Mutating a minibinder against an anti-sigma factor antagonist

An arginine projects from a helix of the target, an anti-sigma factor antagonist, placing a positive charge beside a patch of small and nonpolar side chains. A helical minibinder of 70 residues meets this site mainly through its second and third helices. All structures and binding effects described here are computed, not measured.

Target sequence: MEEQRSDRFAVTVSVGDRAVDVRAVGEVDIATVGTLRAALWSAPARPVLRLHLAGVRLLSAAGVRAVVAAHLRIRAQGGELVLVEPTPTVLRVLRATGLHRVVPITGADPTQAIGGGIAGRQRPEQPGDLPVALVA

Starting binder sequence: SEEIRRLAEEAADRVMEEMRRRGVKSLSEEERFYIALGVFLDWAEENPNYTEEDFEEMYRLFEKFVKERQ

Modelled complex:
Amino acid sequence: MEEQRSDRFAVTVSVGDRAVDVRAVGEVDIATVGTLRAALWSAPARPVLRLHLAGVRLLSAAGVRAVVAAHLRIRAQGGELVLVEPTPTVLRVLRATGLHRVVPITGADPTQAIGGGIAGRQRPEQPGDLPVALVA
Amino acid sequence: SEEIRRLAEEAADRVMEEMRRRGVKSLSEEERFYIALGVFLDWAEENPNYTEEDFEEMYRLFEKFVKERQ
């Protein structure tokens, strides 16, 4: 298990029998995305790769592209990428790029909401849209 | 905006090119989405203040343009 770190971004990879957990902390932008990409590509294949985003304060377009590329690669290998606990800021990015329709997201809990978590409804289940994939 | 419209046109052109390259009459909704997203992300890297409205507008125009080119 190896930790990758820079001034603004760190990633930790934990490998289990059925899942790999990749924990990202900090800011993902064009200067730091290489660290995230390396972790995602070097992870051994398992049925599930969980990308933990609770510590991610910023996800740029470069970060979104890396997540999409990982999603497609993992799916092609027979696995599944799952995004875990995105912050409100990151969730907004995932929604703004439509990725929320394509990659499973769990634990998107508005506990990040400073105003007392108006949780209840922000994410109604809407099964009407099939996951929309990116071109490989 | 005019920038967003240009992205939609570029994405639609790429869909048409991919159809021609594969010799198919259409691409799946999934494949079209990834093409459109790729074009959007290239632009978004240089325009970090992009919004959900930007993507929604681009995607709506993109789907319209793809239909027009068919």
């Amino acid at each position: 298990m190896e930790e990758q770190r820079s001034d603004r971004f760190a990633v930790t990879v934990s490998v289990g029998d059925r899942a790999v957990d990749v924990r990202a902390v900090g800011e993902v932008d064009i200067a730091t995305v290489g660290t995230l990409r390396a972790a995602l590509w070097s992870a051994p294949a398992r049925p599930v790769l969980r990308l933990h985003l609770a510590g991610v304060r910023l996800l740029s377009a470069a970060g979104v592209r890396a997540v999409v590329a990982a999603h497609l690669r993992i799916r092609a290998q027979g696995g599944e990428l799952v995004l875990v606990e995105p912050t409100p800021t990151v969730l907004r990015v995932l929604r703004a790029t439509g990725l929320h329709r394509v990659v499973p997201i769990t634990g998107a809990d508005p506990t990040q909401a400073i105003g007392g978590g108006i949780a209840g409804r922000q994410r109604p289940e809407q099964p009407g849209d099939l996951p929309v994939a990116l071109v490989a | 905006s005019e920038e967003i419209r240009r992205l939609a046109e570029e994405a639609a052109d790429r869909v048409m090119e991919e159809m021609r390259r594969r010799g198919v009459k259409s691409l799946s909704e999934e494949e079209r989405f990834y093409i459109a997203l790729g074009v959007f992300l290239d632009w978004a890297e240089e325009n970090p203040n992009y919004t959900e409205e930007d993507f929604e507008e681009m995607y709506r125009l993109f789907e319209k343009f793809v239909k027009e080119r068919q």

Each candidate is made from the template, meaning the best design so far, and is compared with it. Mutations are always in the binder, and target residues are identified as such.

What happens when Phe33Ile, Glu45Tyr and Glu52Asp are combined? On the second helix, Phe33 rests on target Gly98 and Val102, and Glu45 on target Ala61. Glu52, on the third, lies against target Arg95 and Ala96.

Prediction: The combination is computed to be highly unfavorable. The binder cannot be placed reliably, and with three contact residues changed together, none can be singled out.

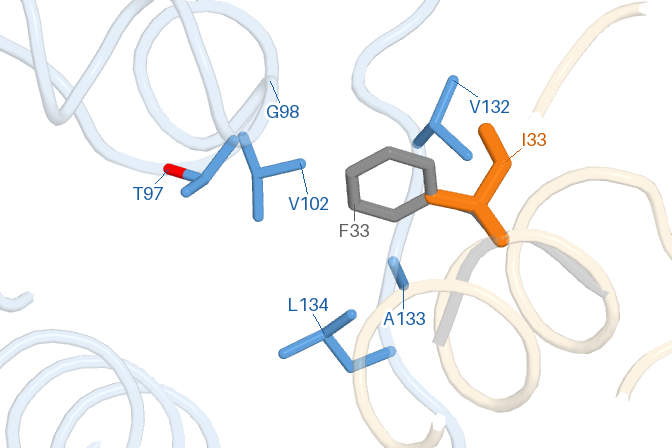
Phe33Ile is laid onto the template's pose, with the old side chain gray, the new one orange, and target residues including Gly98 and Val102 blue. Each close-up shows one of several predicted models, with close polar atoms joined by dashes; the text counts only contacts that most of the models share.

How does Phe33Ile fare alongside Glu30Gln? Glu30, on the second helix, forms a salt bridge with target Arg75, while Phe33 covers target Gly98 and Val102.

Prediction: Predicted binding is much weaker, again without a dependable pose. Both candidates so far replace the ring at position 33 with a shorter, branched side chain, which casts suspicion on that change without isolating it.

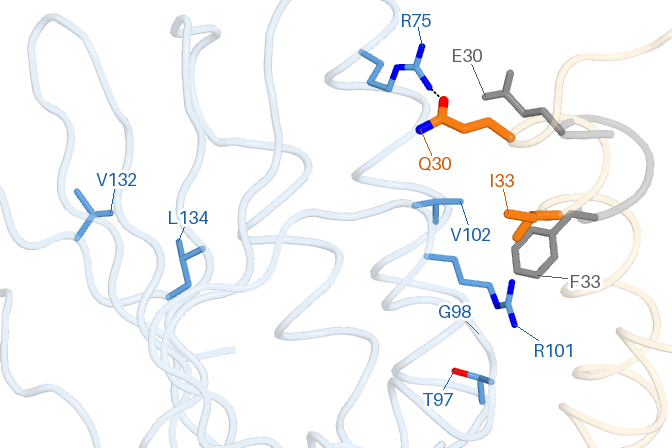
Glu30Gln and Phe33Ile are shown with target Arg75, Gly98 and Val102.

What follows from Glu31Ile, Leu41Ile and Thr51Ile? On the second helix, Leu41 sits against target Ala61, Val64 and Arg65, and Glu31 has no lasting contact. Thr51, in a loop, grazes target Ala96.

Prediction: This is a far poorer predicted binder, and its position on the target is uncertain. Isoleucine branches closer to the backbone than leucine and may fit position 41 badly, though the other mutations could contribute.

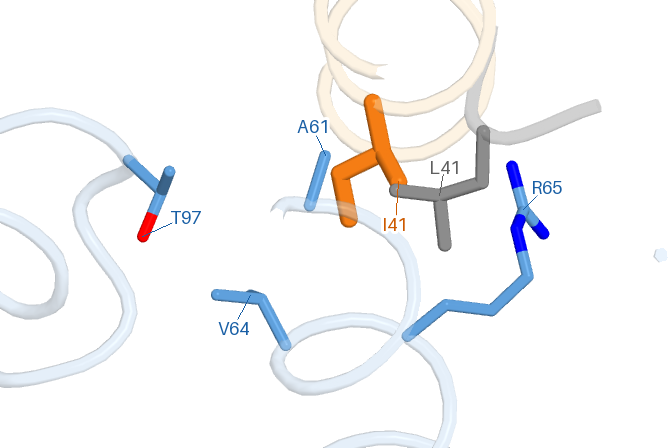
Leu41Ile appears among target Ala61, Val64, Arg65 and Thr97.

What does Glu30Arg do alone, reversing the charge that pairs with target Arg75?

Prediction: The mutation is predicted to be damaging. The binder shifts, Arg30 settles against target Glu125 and Leu130, and binder Tyr34 and Glu45 lose contact with target Val135 and Ala61, respectively. The salt bridge may help position this particular template.

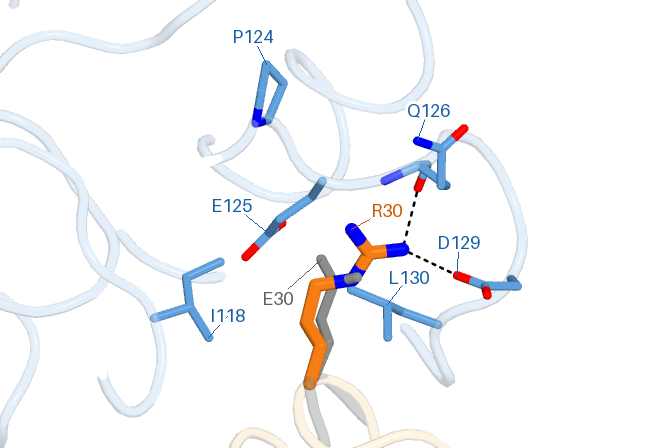
Glu30Arg is shown near target Glu125 and Leu130, with the old binder laid onto the new pose.

How do Met16Ile, Gly38Asp and Glu46Lys compare with the template? Gly38, on the second helix, makes a backbone hydrogen bond to target Arg65. Neither Met16 on the first helix nor Glu46 on the second steadily engages the target.

Prediction: Predicted binding is weaker. Asp38 gains a salt bridge with target Arg65, but binder Tyr34 loses target Val135. The new charge pair apparently does not repay the cost of these changes.

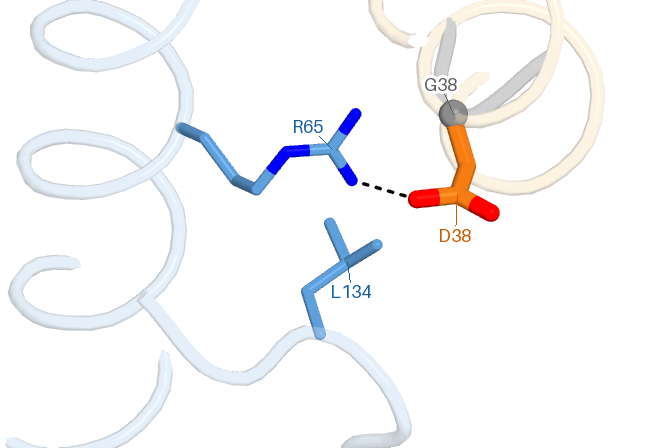
Gly38Asp is shown with target Arg65 and Leu134, the old binder overlaid on the new pose.

What comes of Glu9Lys, Leu37Met and Phe40Tyr? On the second helix, Leu37 leans on target Thr97 and Phe40 only brushes target Ala96. Glu9, on the first, has no regular target partner.

Prediction: The set is predicted to be advantageous, and all three mutations enter the template. Met37 reaches target Val68, Gly98 and Leu99. Tyr40 hydrogen bonds to the backbone of target Ala96 and rests on target Thr97. Binder Phe33, Leu41 and Phe55 also gain target Arg101, Thr97 and Gly98, respectively. A flexible methionine and an added hydroxyl plausibly seat the helix more snugly, though their separate shares are unknown.

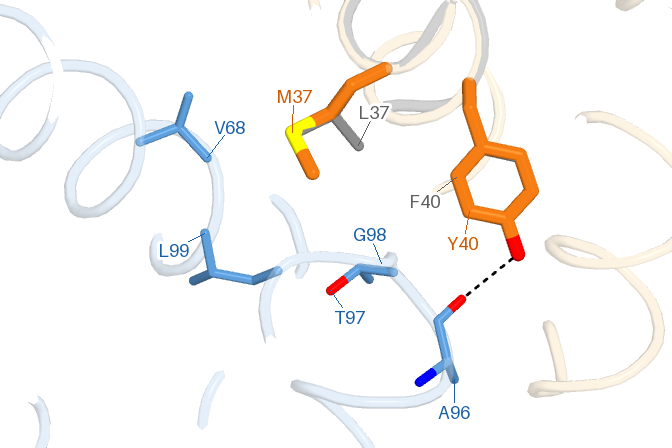
Leu37Met and Phe40Tyr face target Val68 and Ala96 through Leu99, with the old binder laid onto the new pose.

What is the effect of Ile35Pro, Tyr40Phe and Glu52Asp? Ile35, within the second helix, touches target Leu134, Tyr40 bonds to the backbone of target Ala96, and Glu52 forms a salt bridge with target Arg95.

Prediction: Together they are predicted to be severely damaging. Pro35 holds no contact, Phe40 merely skims target Ala96, and Asp52 pairs with target Arg92 instead. Proline may distort the helix, compounding the loss of the tyrosine hydrogen bond.

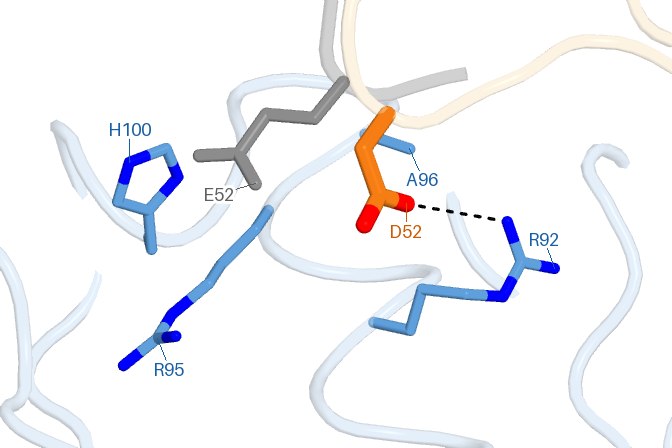
Glu52Asp is drawn with target Arg92, Arg95 and Ala96.

Where do Glu29Asp, Glu31Gln and Glu52Leu lead? Glu29, on the second helix, has no steady contact, Glu31 lightly touches target Leu130 and Leu134, and Glu52 pairs with target Arg95.

Prediction: Predicted binding is far weaker, and no trustworthy arrangement emerges. Leucine cannot form the salt bridge at position 52, which is one possible cause.

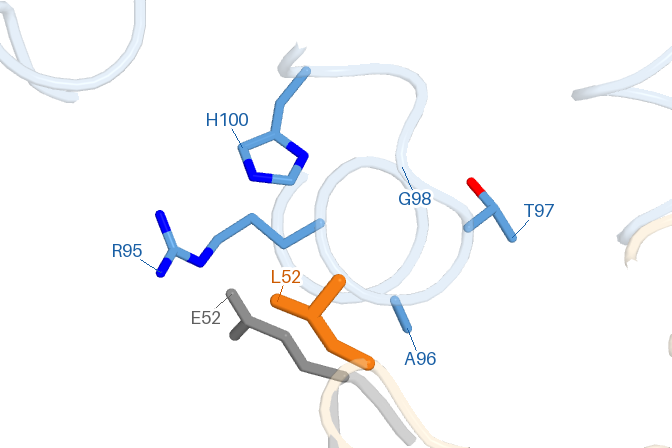
Glu52Leu is laid onto the template's pose beside target Arg95 and Ala96.

How does Glu30Arg behave in the present template, where Glu30 still pairs with target Arg75?

Prediction: It is predicted to be tolerated, with essentially no change, and is not carried forward. Arg30 lies against target Arg75, where contact between the long side chains may partly offset their like charges.

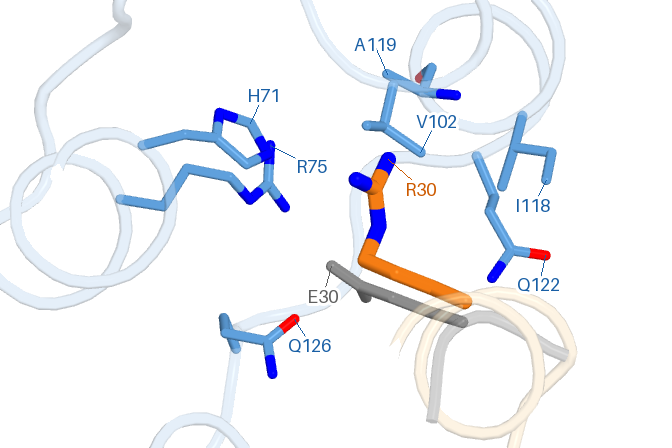
Glu30Arg appears with target His71, Arg75 and Val102.

What if Ile35Tyr puts an aromatic ring where isoleucine meets target Leu134?

Prediction: The swap is computed to be unfavorable. Like proline before it, Tyr35 keeps no stable contact, suggesting that isoleucine better suits this nonpolar neighbor.

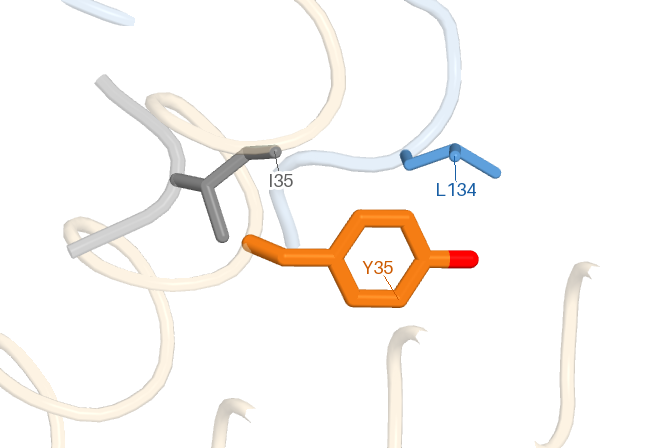
Ile35Tyr is shown with target Leu134.

What results from Met37Ile with Tyr40Phe? Met37 spans target Val68, Gly98 and Leu99, while Tyr40 engages target Ala96 and Thr97.

Prediction: The candidate is a poorer predicted binder. Ile37 only grazes target Val68, Thr97 and Gly98, and Phe40 stays on target Thr97 without the hydrogen bond. Shorter reach, the missing hydroxyl or both probably account for this.

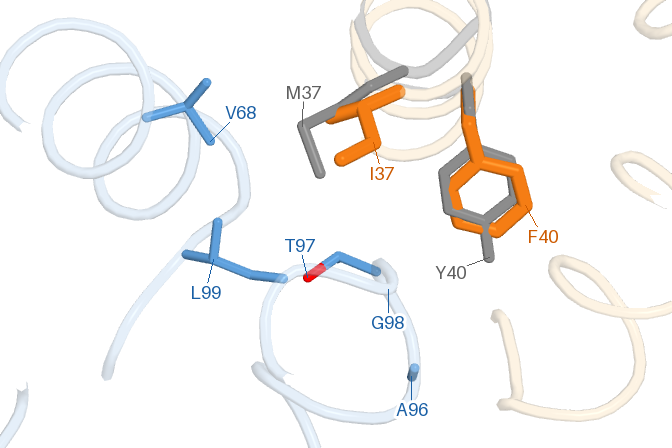
Met37Ile and Tyr40Phe are drawn with target Val68 and Ala96 through Leu99.

What happens when Arg14Lys accompanies Glu30Arg? Arg14, on the first helix, has no lasting target contact, and Glu30 bridges to target Arg75.

Prediction: Predicted binding is stronger, and both mutations join the template. Arg30 remains near target Arg75 but forms a salt bridge with target Glu125, and binder Tyr34 gains target Leu134. Since Glu30Arg alone makes little difference on the same template, Lys14 appears to matter, alone or in combination, though it makes no steady contact that shows how.

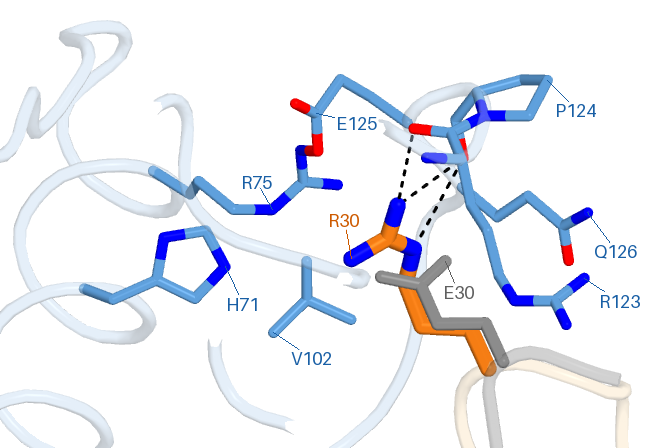
Glu30Arg is shown with target Arg75 and Glu125.

Does Met58Phe matter, at a third-helix position with no steady target contact?

Prediction: The change is computed to be favorable and is kept in the template. Phe58 does not engage the target either, and binder Tyr34 loses target Pro131 and Leu134. The contacts do not explain the gain, though altered packing within the binder is conceivable.

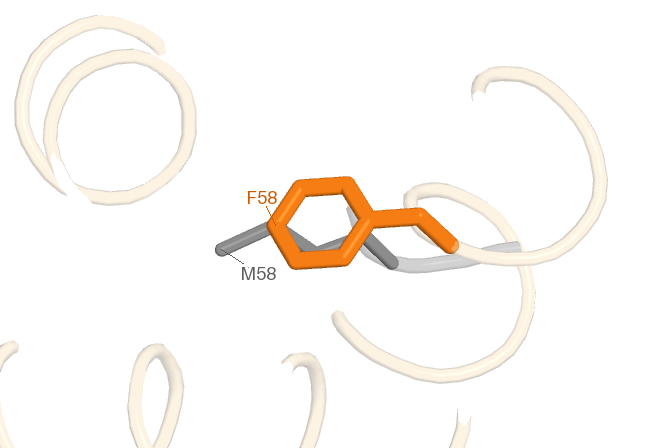
Met58Phe is shown with no target residue close enough to draw.

How do Arg30Glu, Met37Ile and Tyr40Phe act together? Arg30 now lies against target Arg75, Met37 covers target Val68, Gly98 and Leu99, and Tyr40 bonds to target Ala96.

Prediction: They make a much poorer predicted binder. Glu30 recovers its salt bridge with target Arg75, but Ile37 and Phe40 scarcely reach the target, and binder Phe33 loses target Arg101. The restored charge pair seems unable to compensate for the looser fit.

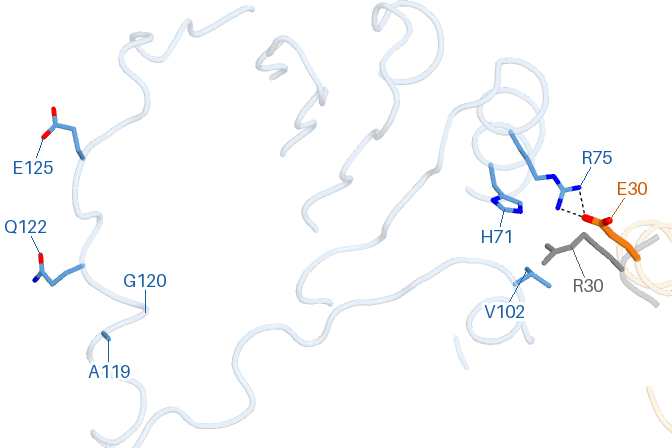
Arg30Glu appears with target His71, Arg75 and Glu125.

What do Phe33Ser, Gly38Leu and Glu45Trp bring? Phe33 contacts target Gly98, Arg101 and Val102, and Gly38 just brushes target Arg65. Glu45 rests on target Ala61 and pairs with target Arg65.

Prediction: The trio is computed to be strongly unfavorable, leaving the binding geometry unresolved. Removing a ring, crowding the glycine site and giving up a salt bridge could each contribute.

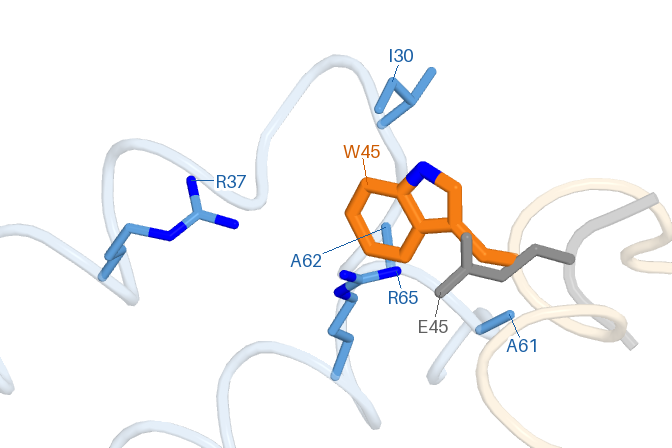
Glu45Trp is drawn with target Ala61, Ala62 and Arg65.

What does Gly38Asp do by itself, where glycine makes only glancing contact with target Arg65?

Prediction: Predicted binding is weaker. Asp38 makes both a salt bridge and a backbone hydrogen bond with target Arg65, so the contacts alone do not explain the result. Binder Asp42 and Glu45 already pair with that arginine, and another acid may bring repulsion or be costly to strip of water.

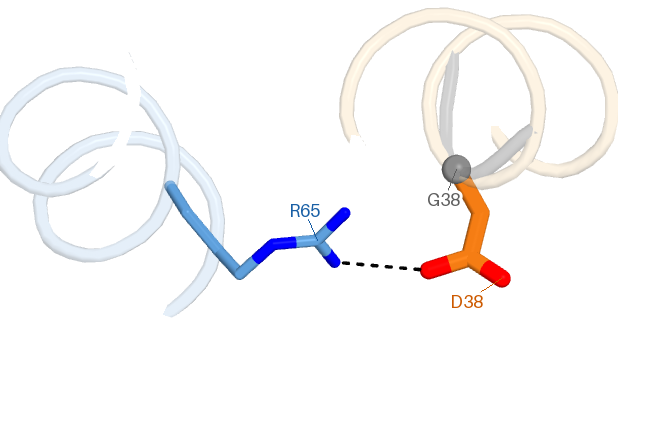
Gly38Asp is shown beside target Arg65, with the old binder laid onto the new pose.

How does the template respond to Arg30Leu, Leu41Lys and Glu52Ile? Arg30 touches target Arg75, Leu41 nestles against target Val64, Arg65 and Thr97, and Glu52 pairs with target Arg95 while touching target Ala96.

Prediction: These mutations are predicted to be very damaging, and the complex cannot be modelled with confidence. Lysine would put a positive charge into a largely nonpolar contact beside target Arg65, and Ile52 cannot form a salt bridge, but neither effect is isolated.

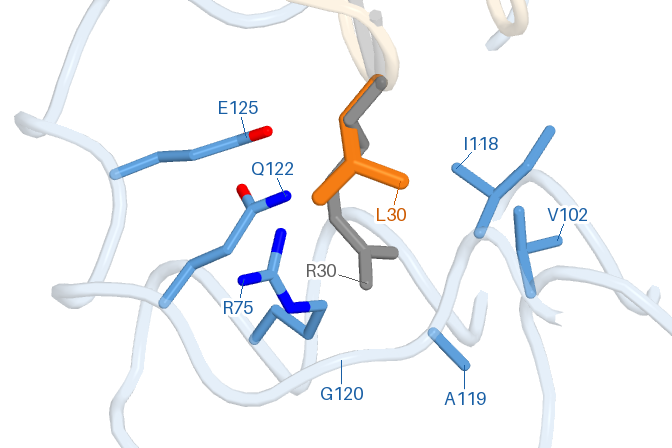
Arg30Leu is laid onto the template's pose near target Arg75 and Glu125.

What about Arg22Gln, on the first helix, where arginine has no regular target partner?

Prediction: It yields a poorer predicted binder. Gln22 grazes target Gly128, and binder Arg30 and Glu31 gain target Glu125 and Asp129, respectively. Meanwhile, binder Met37 loses target Gly98 and binder Tyr50 loses target Ala61. Contacts at the edge may be gained at the expense of central packing.

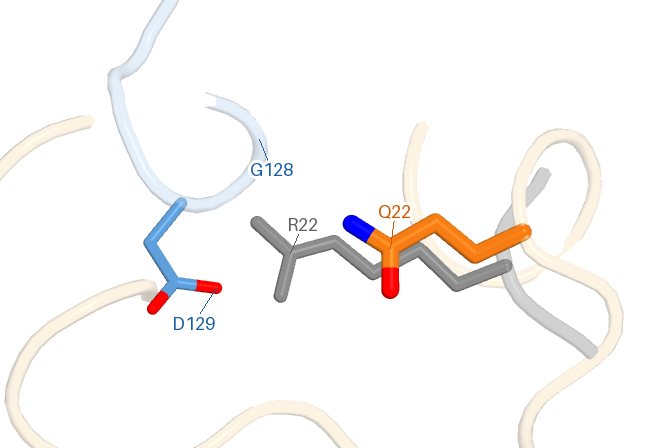
Arg22Gln appears with target Gly128 and Asp129.

What follows when Ala44Met and Tyr50Trp enlarge two side chains? Ala44, on the second helix, skims target Ala61, and Tyr50, in the following loop, lies on target Ala61, Ala96 and Thr97.

Prediction: Predicted binding is much weaker, with no reliable placement of the binder. Both positions adjoin target Ala61, so there may be too little room for the added bulk.

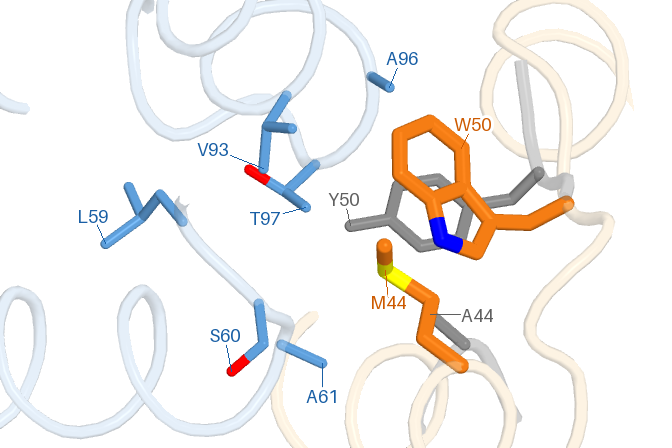
Ala44Met and Tyr50Trp are shown with target Ala61, Val93, Ala96 and Thr97.

The best design overall carries Glu9Lys, Arg14Lys, Glu30Arg, Leu37Met, Phe40Tyr and Met58Phe. It is a far better predicted binder than the starting design, and its interface is modelled with confidence.

Final binder sequence: SEEIRRLAKEAADKVMEEMRRRGVKSLSERERFYIAMGVYLDWAEENPNYTEEDFEEFYRLFEKFVKERQ

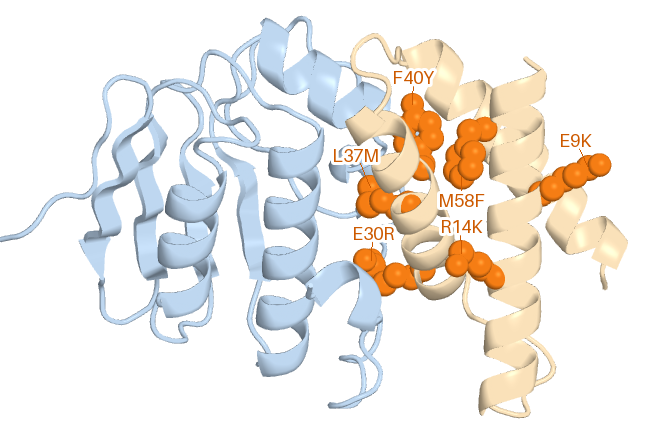
The whole final complex shows the target in pale blue and the binder in pale orange, with side chains that differ from the start as orange spheres.

The predictions favor a binder that covers the target stretch from Ala96 to Val102 with aromatic and flexible nonpolar side chains. On the binder's second helix, that means a ring at position 33, methionine's reach at 37, a tyrosine at 40 to bond with the target backbone, and leucine at 41 against target Val64, Arg65 and Thr97. Binder Tyr34 adds a hydrogen bond to target His71, while binder Tyr50 and Phe55 close over target Ala96 and Thr97. Around this core, acids at binder positions 42 and 45 meet target Arg65, and glutamate at 52 meets target Arg95. Arginine at binder position 30 depends on its context, and phenylalanine at 58 is favored without steady contact.

The predictions argue against aspartate at binder position 38, tyrosine at 35 and glutamine at 22, each tested alone. Combined mutations also caution against proline in the second helix, smaller residues at 33, isoleucine at 37 or 41, lysine at 41, removal of the hydroxyl at 40, replacement of the glutamates at 45 and 52, and extra bulk at 44 and 50. On this target, preserving the close central fit appears to count for more than adding another salt bridge.